# Designing a Minibinder Against a Bacterial Glutathione Peroxidase

Our target was a bacterial glutathione peroxidase, possibly just one domain of it, and the binder was a 79-residue minibinder. None of what follows was measured at the bench: the complexes were predicted by computer, and each verdict on binding was read from those predicted interfaces.

The target sequence: MTDVLPDRLCVDPDSPFHDADVLAKGIGVRFKGEEKTNVEEYCVSEGWVRLAVGNRVDRRGKALTVKLQGPVEPYVKGE

The starting binder: SDGDYEFKTPEEMFAFIEEVAEDIAEDDPELRRFMLRKIKRLRRIYLKNGGDADEIFDAFQRILKEAEEFLRRRRRRRQ

Predicted complex (target, then binder):
């Protein structure tokens, strides 16, 4: 059975792109062919990831992130 | 949105990671020297060998982990 992963997914529960059921499956992300473990959000069609900067937060208390452009491949871990 | 940083050039990334390091090490001169020395070395490597913004960011994430280890080792020495 092929699981359909969303085009865009965010770990922040306040995001419209948050999906707890999908996240509970254990989602990994490859960016430019390398596994990234600090992904806060991805978008496949637009080709970007937002990566957390360590454990830093911005002035709103949300994770401080850096947005990087490139090929994105989400996957369910263990597959 | 506010708190998201998008970078197109390595120099923009260096300015960002230097600012993050200064914020992390506020009121901690030993940590500040530790982190800025490593960022200076990273900048020399980049100037010599080239690289893109995501490679610089990956290296900075490693520096953040080293800074955490530095603090952990310092705490053990002071106990």
């Amino acid at each position: 059975m092929t699981d359909v992963l969303p085009d865009r997914l965010c770990v922040d529960p306040d995001s419209p792109f948050h999906d707890a059921d999908v996240l509970a499956k254990g989602i990994g992300v490859r960016f430019k062919g390398e596994e990234k473990t600090n992904v806060e959000e991805y978008c496949v069609s637009e080709g970007w990831v937002r990566l957390a900067v360590g454990n830093r937060v911005d002035r709103r208390g949300k994770a401080l992130t850096v947005k990087l452009q490139g090929p994105v491949e989400p996957y369910v871990k263990g597959e | 949105s506010d708190g998201d940083y998008e970078f197109k050039t390595p120099e923009e990334m260096f300015a960002f990671i230097e600012e993050v390091a200064e914020d992390i090490a506020e009121d901690d001169p030993e940590l500040r020297r530790f982190m800025l020395r490593k960022i200076k070395r990273l900048r020399r490597i980049y100037l010599k060998n080239g690289g893109d913004a995501d490679e610089i960011f990956d290296a900075f994430q490693r520096i953040l982990k080293e800074a955490e280890e530095f603090l952990r080792r310092r705490r053990r020495r002071r106990q």

In the starting model, the binder's N-terminal loop lay along the target strand that runs through T65, K67 and Q69. The backbone of binder Y5 hydrogen-bonded with the backbones of T65 and K67, while its side chain packed on L64. Around it, D2 and D4 formed salt bridges with R59 and R50, E6 reached K67 and Q69, and F7 packed on V66.

Two helices covered the neighboring surface. F16 in helix 1 and F57 in helix 3 met a greasy patch that included V53 and V66, and L64 of the binder also touched V53. Helix 3 and the loop before it carried acids, D52, D54 and D58, facing the target's lysines K32 and K36. So the model had an oily center, a paired strand edge and a charged rim. Each mutation below was made on the incumbent, the best design so far.

## 1. D4E

Binder D4, in the N-terminal loop, packed on R50, formed a salt bridge with it and hydrogen-bonded to T65. The first candidate lengthened this acid by one carbon.

It was a better predicted binder, and D4E became part of the incumbent. E4 kept the packing and the salt bridge with R50, but lost the hydrogen bond to T65 and came near the like-charged E41 of the target. Those contacts don't explain the gain.

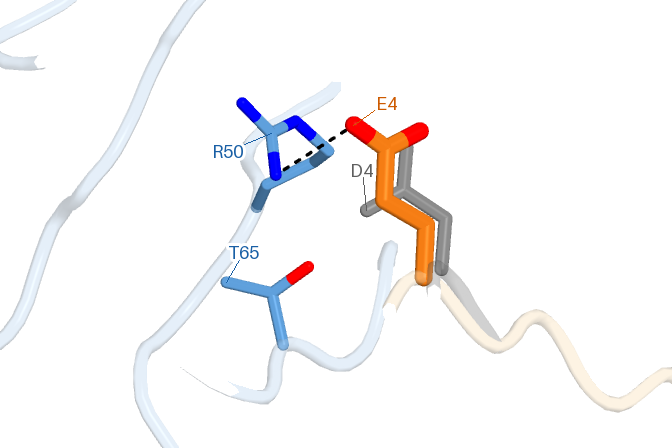
Close-up of D4E with target residues R50 and T65; the old side chain is gray, the new one orange and the target's residues blue. Only one of the repeated predictions is pictured each time, with dashes for its possible hydrogen bonds; the text counts only contacts that most of the models share.

## 2. F7Y

F7 sat at the end of the same loop, its ring packed on V66. This mutation kept the ring and added a hydroxyl group.

The change was predicted to be badly damaging, so the incumbent stood. Y7 left V66 and packed on W48, K67, L68 and Q69 instead. G3 lost its backbone pairing with T65, and E4 lost both its packing and its salt bridge with R50. The added polar group probably suited the oily spot by V66 poorly.

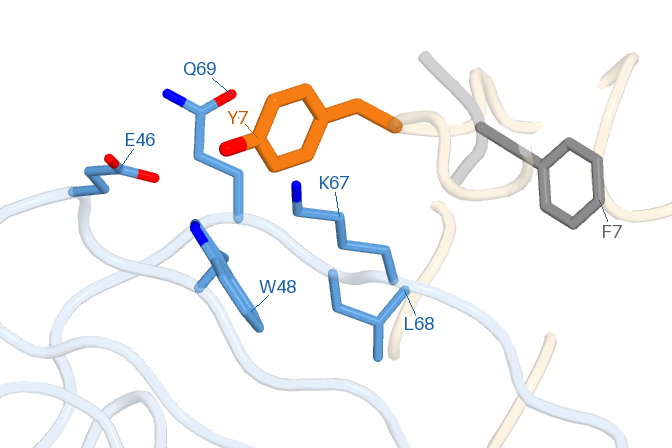
Close-up of F7Y, with the old binder laid onto the new pose and target residues E46, W48, K67, L68 and Q69 drawn.

## 3. A53L

A53, in helix 3, had no steady contact with the target. The candidate replaced its small methyl group with a larger, greasy leucine.

Here the model showed a far better predicted binder, and A53L joined D4E in the incumbent. Yet L53 made only a glancing contact with L68, and its neighbor D54 gave up its own packing on that residue. Extra hydrophobic surface near L68 may have helped, but the listed contacts are too slight to account for so large a gain.

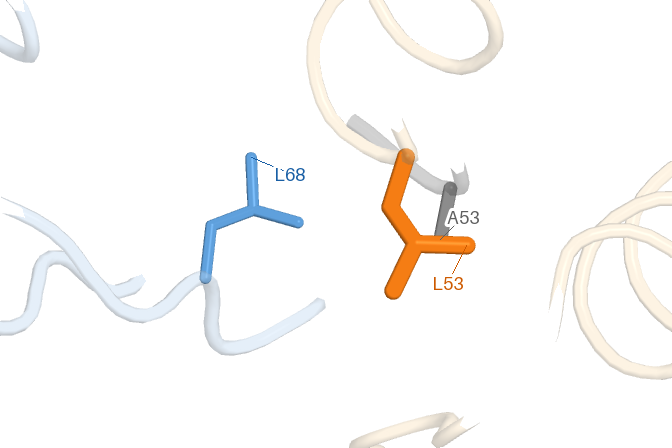
Close-up of A53L with target residue L68.

## 4. E4Y

Back in the N-terminal loop, E4 was packing on R50 and holding it in a salt bridge. The mutation exchanged the acid for a large aromatic residue.

This candidate was a poorer predicted binder and was not kept. Y4 packed on R50, T65 and K67, so it touched more of the target while losing the charge pair. D2 also lost its salt bridge with R59, and G3's backbone still hydrogen-bonded to T65, but no longer backbone to backbone. The bulk of the ring may have been the trouble.

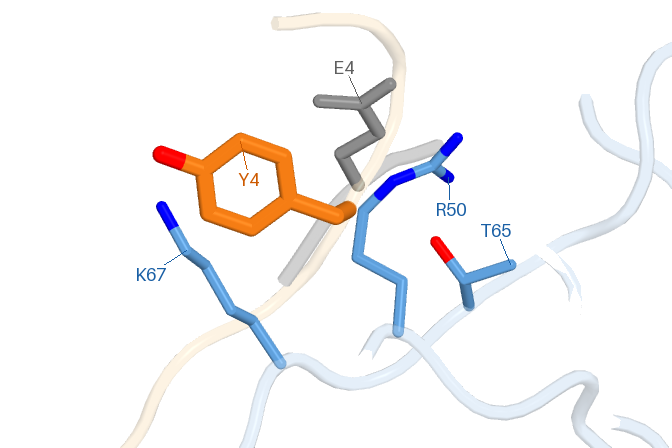
Close-up of E4Y with target residues R50, T65 and K67.

## 5. E4N

The same E4, with the same contacts to R50, was next changed to asparagine, which is shorter and uncharged but still polar.

Swapping it was predicted to be tolerated: the result was about level with the incumbent, which stayed in place. N4 hydrogen-bonded to both R50 and T65. Those polar contacts may have made up for the lost salt bridge.

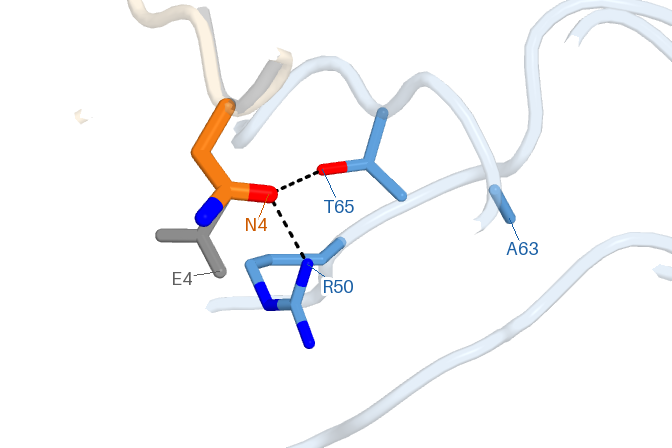
Close-up of E4N with target residues R50, A63 and T65.

## 6. D2S

D2, near the very start of the binder, formed a salt bridge with the target's R59. Serine removed the charge and kept a small polar side chain.

Little changed in the prediction, and the incumbent was retained. S2 made no steady contact with the target, which suggests that this salt bridge, at the chain's end, contributed little to the predicted binding.

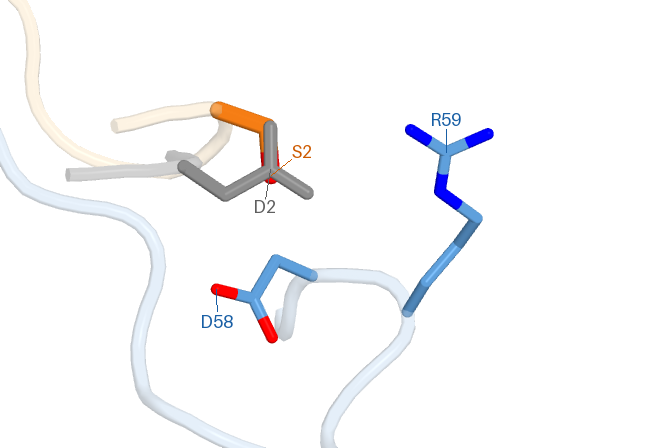
Close-up of D2S with target residues D58 and R59.

## 7. D58S

In helix 3, binder D58 formed a salt bridge with K36 but also lay close to E34, a target residue of the same charge. Serine took away both the attraction and the repulsion.

The two designs came out about even, so the mutation was not carried forward. S58 hydrogen-bonded to K36. Losing a favorable and an unfavorable charge contact together may have roughly balanced out.

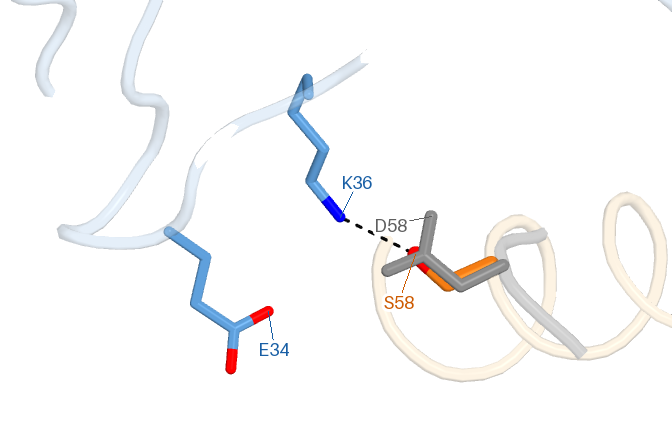
Close-up of D58S with target residues E34 and K36.

## 8. F7D

We returned to F7 and its packing on V66, this time putting a small, negatively charged side chain in place of the ring.

That was predicted to be severely damaging, and the incumbent held. D7 packed on Q69 rather than V66. The salt bridge from D2 to R59, the backbone pairing of G3 with T65 and the packing of E4 on R50 all disappeared. A charged group is a poor stand-in for an aromatic ring against valine, which is the likely reason.

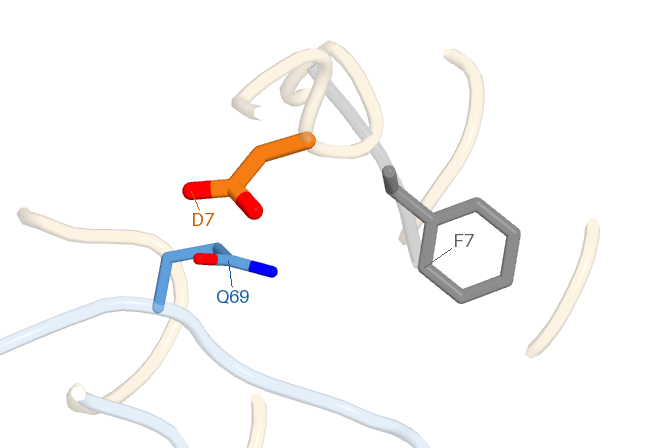
Close-up of F7D, with the old binder laid onto the new pose and target residue Q69 drawn.

## 9. E6V

E6, in the loop between Y5 and F7, packed on K67 and hydrogen-bonded to Q69. Valine offered a shorter, purely hydrophobic side chain.

The candidate was a poorer predicted binder and was set aside. V6 still packed on K67 but had lost the hydrogen bond to Q69. E4 now packed on K67 and formed a salt bridge with it, while D2 let go of R59. Between a lysine and a glutamine, a side chain with no polar group was probably a poor match.

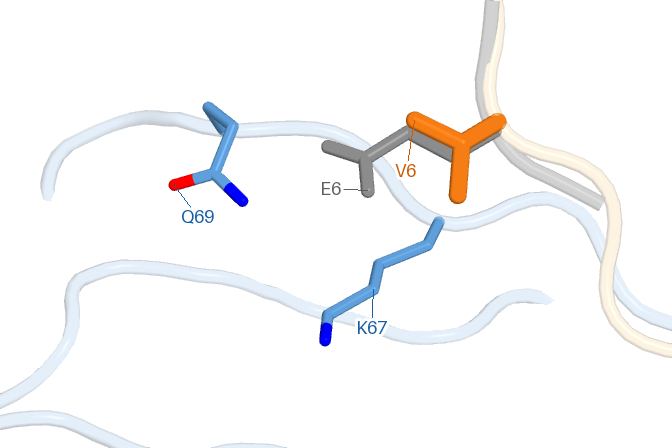
Close-up of E6V with target residues K67 and Q69.

## 10. E6L

At the same position, again starting from E6 with its contacts to K67 and Q69, the next mutation brought in leucine, greasy like valine but longer.

It was predicted to be strongly damaging, and the incumbent was unchanged. L6 packed on both K67 and Q69, and G3 gained a backbone hydrogen bond to T65, so contact as such was not lacking. What had gone was the charge and the hydrogen bond to Q69, a plausible cause.

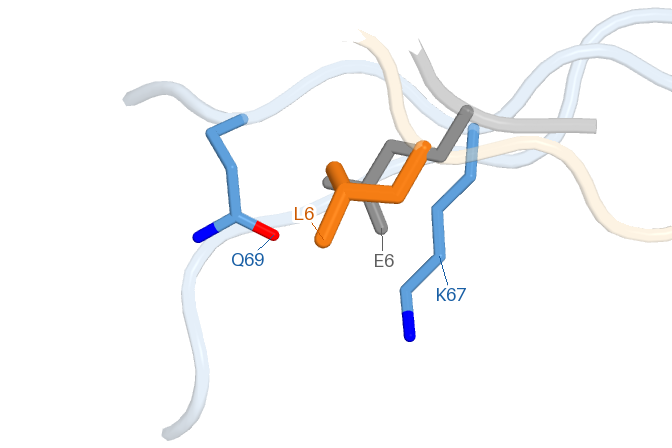
Close-up of E6L with target residues K67 and Q69.

## 11. Y5Q

Y5 had two roles: its ring packed on L64, and its backbone paired with T65 and K67. Glutamine replaced the ring with a flexible polar chain.

This was a poorer predicted binder, so Y5 stayed. The backbone pairing survived, but the packing on L64 did not. Elsewhere, G3's backbone hydrogen-bonded to the target's D58, and E4 gained packing and a salt bridge with K67. Losing the aromatic contact with L64 likely outweighed those gains.

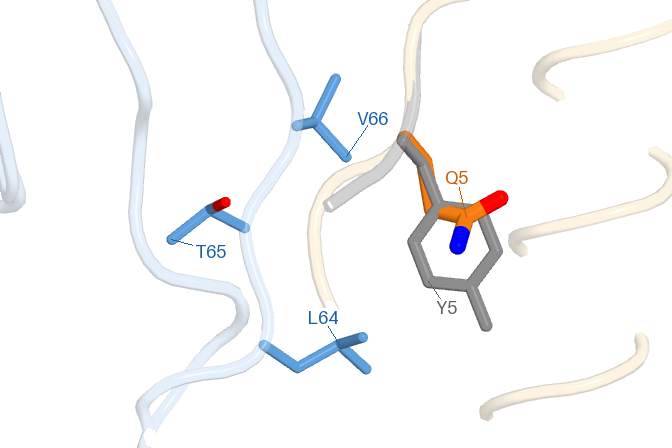
Close-up of Y5Q with target residues L64, T65 and V66.

## 12. I24V

I24, in helix 1, packed on the target's R56. Valine is the same kind of side chain, one carbon smaller.

The mutation was predicted to be tolerated, with no real difference from the incumbent, which was kept. V24 packed on R56 just as isoleucine had, so the small loss of bulk seems to have mattered little.

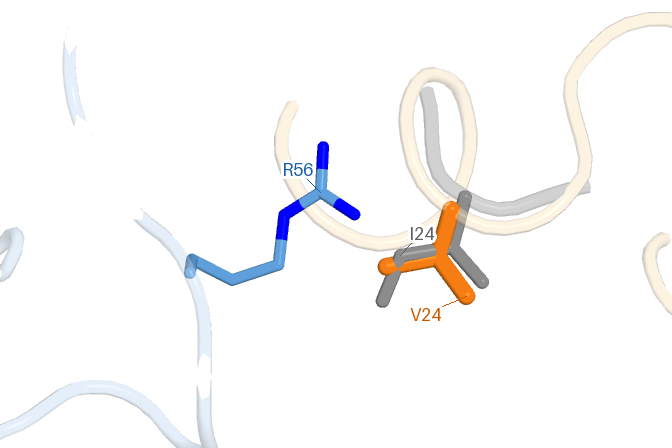
Close-up of I24V with target residue R56.

## 13. F57W

F57, in helix 3, packed on L51, V53 and V66. Tryptophan kept the aromatic character but was considerably larger.

The model made it a poorer predicted binder, and F57 remained. W57 held V53 and V66 and added L68, but lost L51. V20 of the binder now packed on V53, yet Y5 came off L64, and Q61 lost its hydrogen bonds to the backbones of A52 and G54. The larger ring probably disturbed its neighbors.

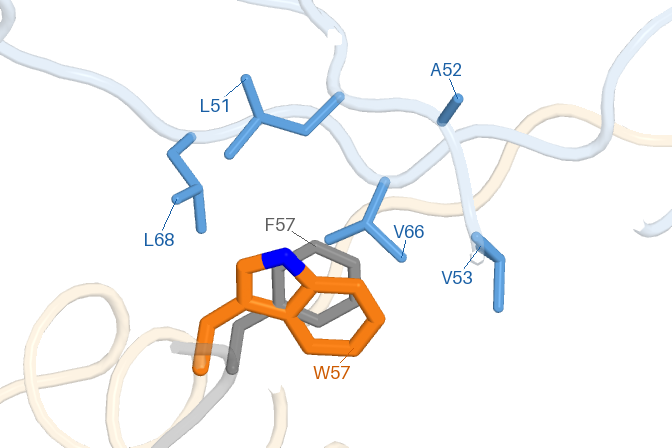
Close-up of F57W with target residues L51, A52, V53, V66 and L68.

## 14. D58N

Binder D58 came up again, with its salt bridge to K36 and its uneasy closeness to E34. Asparagine has nearly the same size without the charge.

Predicted binding was essentially unchanged, and the incumbent stayed. N58 hydrogen-bonded to K36, so a neutral polar group appeared to be an adequate partner for that lysine.

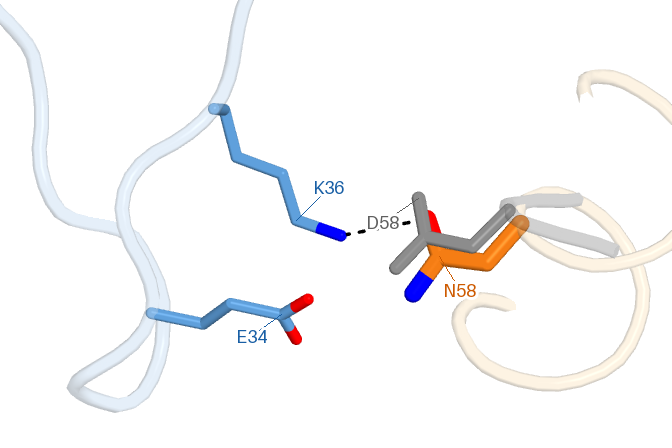
Close-up of D58N with target residues E34 and K36.

## 15. Y5V

Y5, still packing on L64 and pairing through its backbone, was now changed to valine, hydrophobic but small and without a ring.

The candidate was a far poorer predicted binder and was dropped. The backbone pairing with T65 and K67 persisted, and V5 packed on V66 instead of L64. F16 moved onto L64, and E4 gained packing and a salt bridge with K67. The missing aromatic contact with L64 is again the likeliest reason.

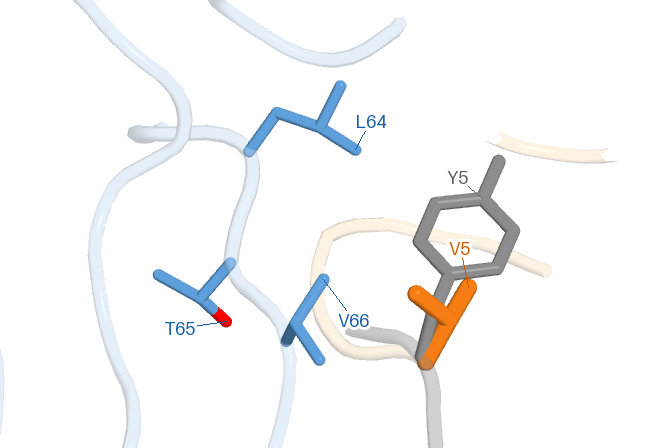
Close-up of Y5V with target residues L64, T65 and V66.

## 16. E4Q

E4 packed on R50 and formed a salt bridge with it. Glutamine matched its length and removed only the charge.

This one was predicted to be tolerated, neither gaining nor losing noticeably, and E4 was kept. Q4 still packed on R50. The salt bridge, then, did not seem essential to the predicted binding.

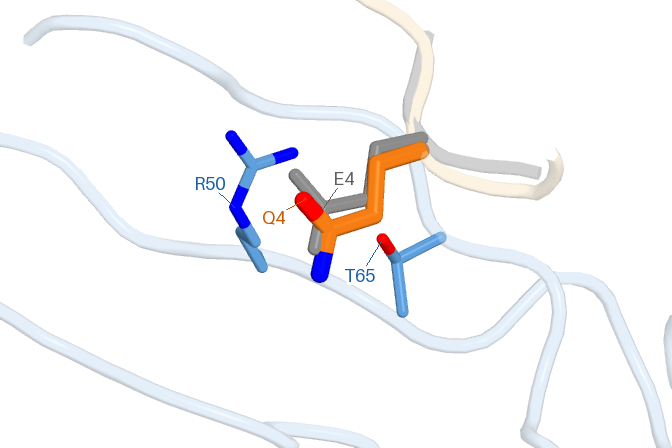
Close-up of E4Q with target residues R50 and T65.

## 17. D52S

D52, in the loop before helix 3, formed a salt bridge with K32. Serine shortened the side chain and neutralized it.

The outcome matched the incumbent closely, so nothing was carried forward. S52 only grazed K32. With D54 also contacting that lysine in the incumbent, one acid fewer may have cost little.

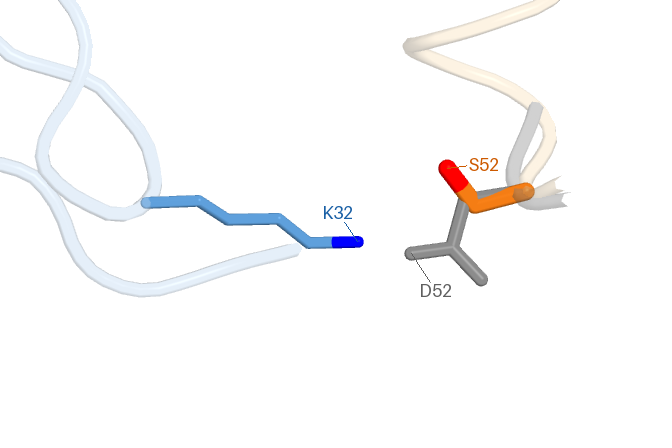
Close-up of D52S with target residue K32.

## 18. F16H

F16, in helix 1, packed on V53 and V66 in the incumbent. Histidine kept a ring, but a smaller and more polar one.

The change was predicted to be highly damaging, and F16 stayed. H16 lost V53 and kept only a marginal contact with V66. Y5 also lost its packing on L64, and D54 its packing on K32. A smaller ring probably filled this oily spot too poorly.

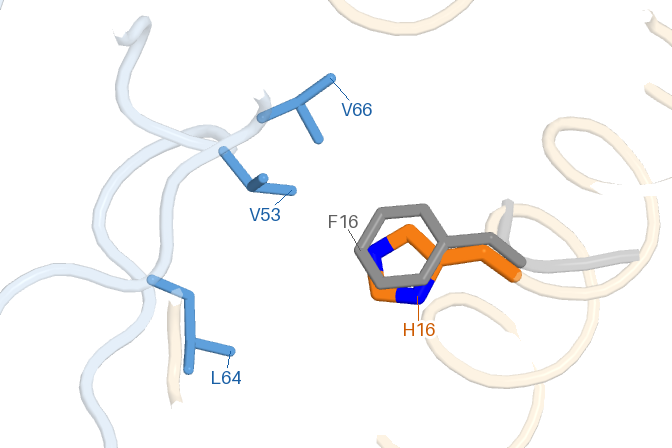
Close-up of F16H with target residues V53, L64 and V66.

## 19. F16L

The same F16, with its packing on V53 and V66, was changed to leucine, which is fully hydrophobic but lacks the ring.

Leucine made a far poorer predicted binder, and the incumbent stood. L16 had only a faint contact with V66 and none listed with V53, although V20 now packed on V53 and R56. Being greasy was apparently not enough; the size of phenylalanine seems to have mattered.

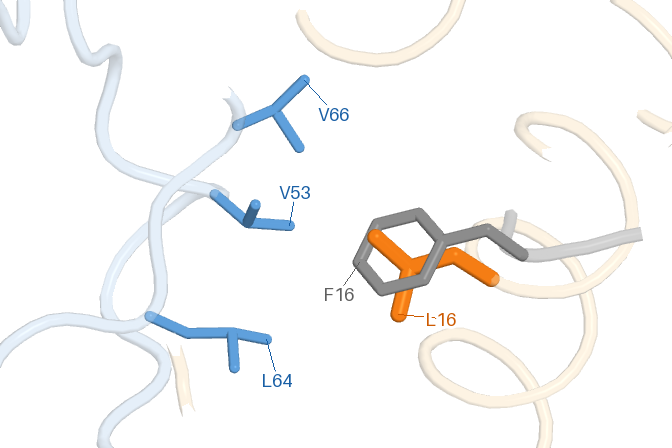
Close-up of F16L with target residues V53, L64 and V66.

## The best design, and what this target wants

The overall best was the starting design carrying D4E/A53L, predicted to be a far better binder than the start.

Its sequence: SDGEYEFKTPEEMFAFIEEVAEDIAEDDPELRRFMLRKIKRLRRIYLKNGGDLDEIFDAFQRILKEAEEFLRRRRRRRQ

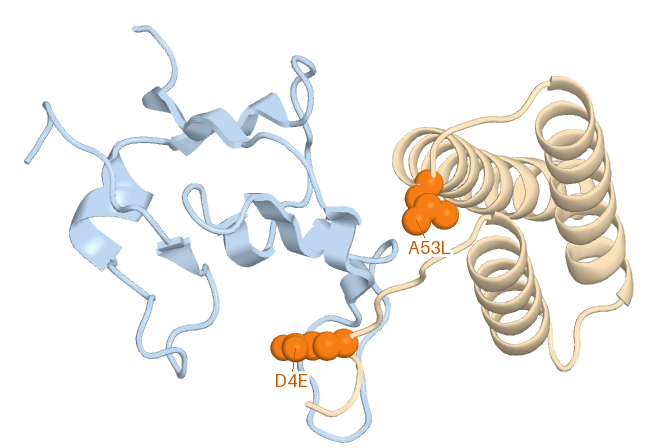
The whole final complex, target pale blue and binder pale orange, with the side chains that differ from the start as orange spheres.

The predictions favor an aromatic center. Phenylalanine did best at positions 7 and 16, facing V66 and, for F16, V53 as well; every replacement tried there was badly damaging. At 57, phenylalanine was preferred over the larger tryptophan. Position 5 favored tyrosine against L64, since its backbone pairing survived both replacements while predicted binding fell.

Between these rings, position 6 favored glutamate, facing K67 and Q69; greasy side chains there are best avoided. At position 4, glutamate was preferred to aspartate, asparagine and glutamine performed about as well as glutamate, and tyrosine was poorer. Leucine at 53 brought a large predicted gain that its contacts leave mostly unexplained.

The rim was more forgiving. Serine was tolerated at 2, 52 and 58, asparagine at 58, and valine at 24, each tested singly, so losing several together could still cost something. For this target, the predictions favor protecting the aromatic center and the glutamate at 6 first, and using the rim for changes needed for other reasons.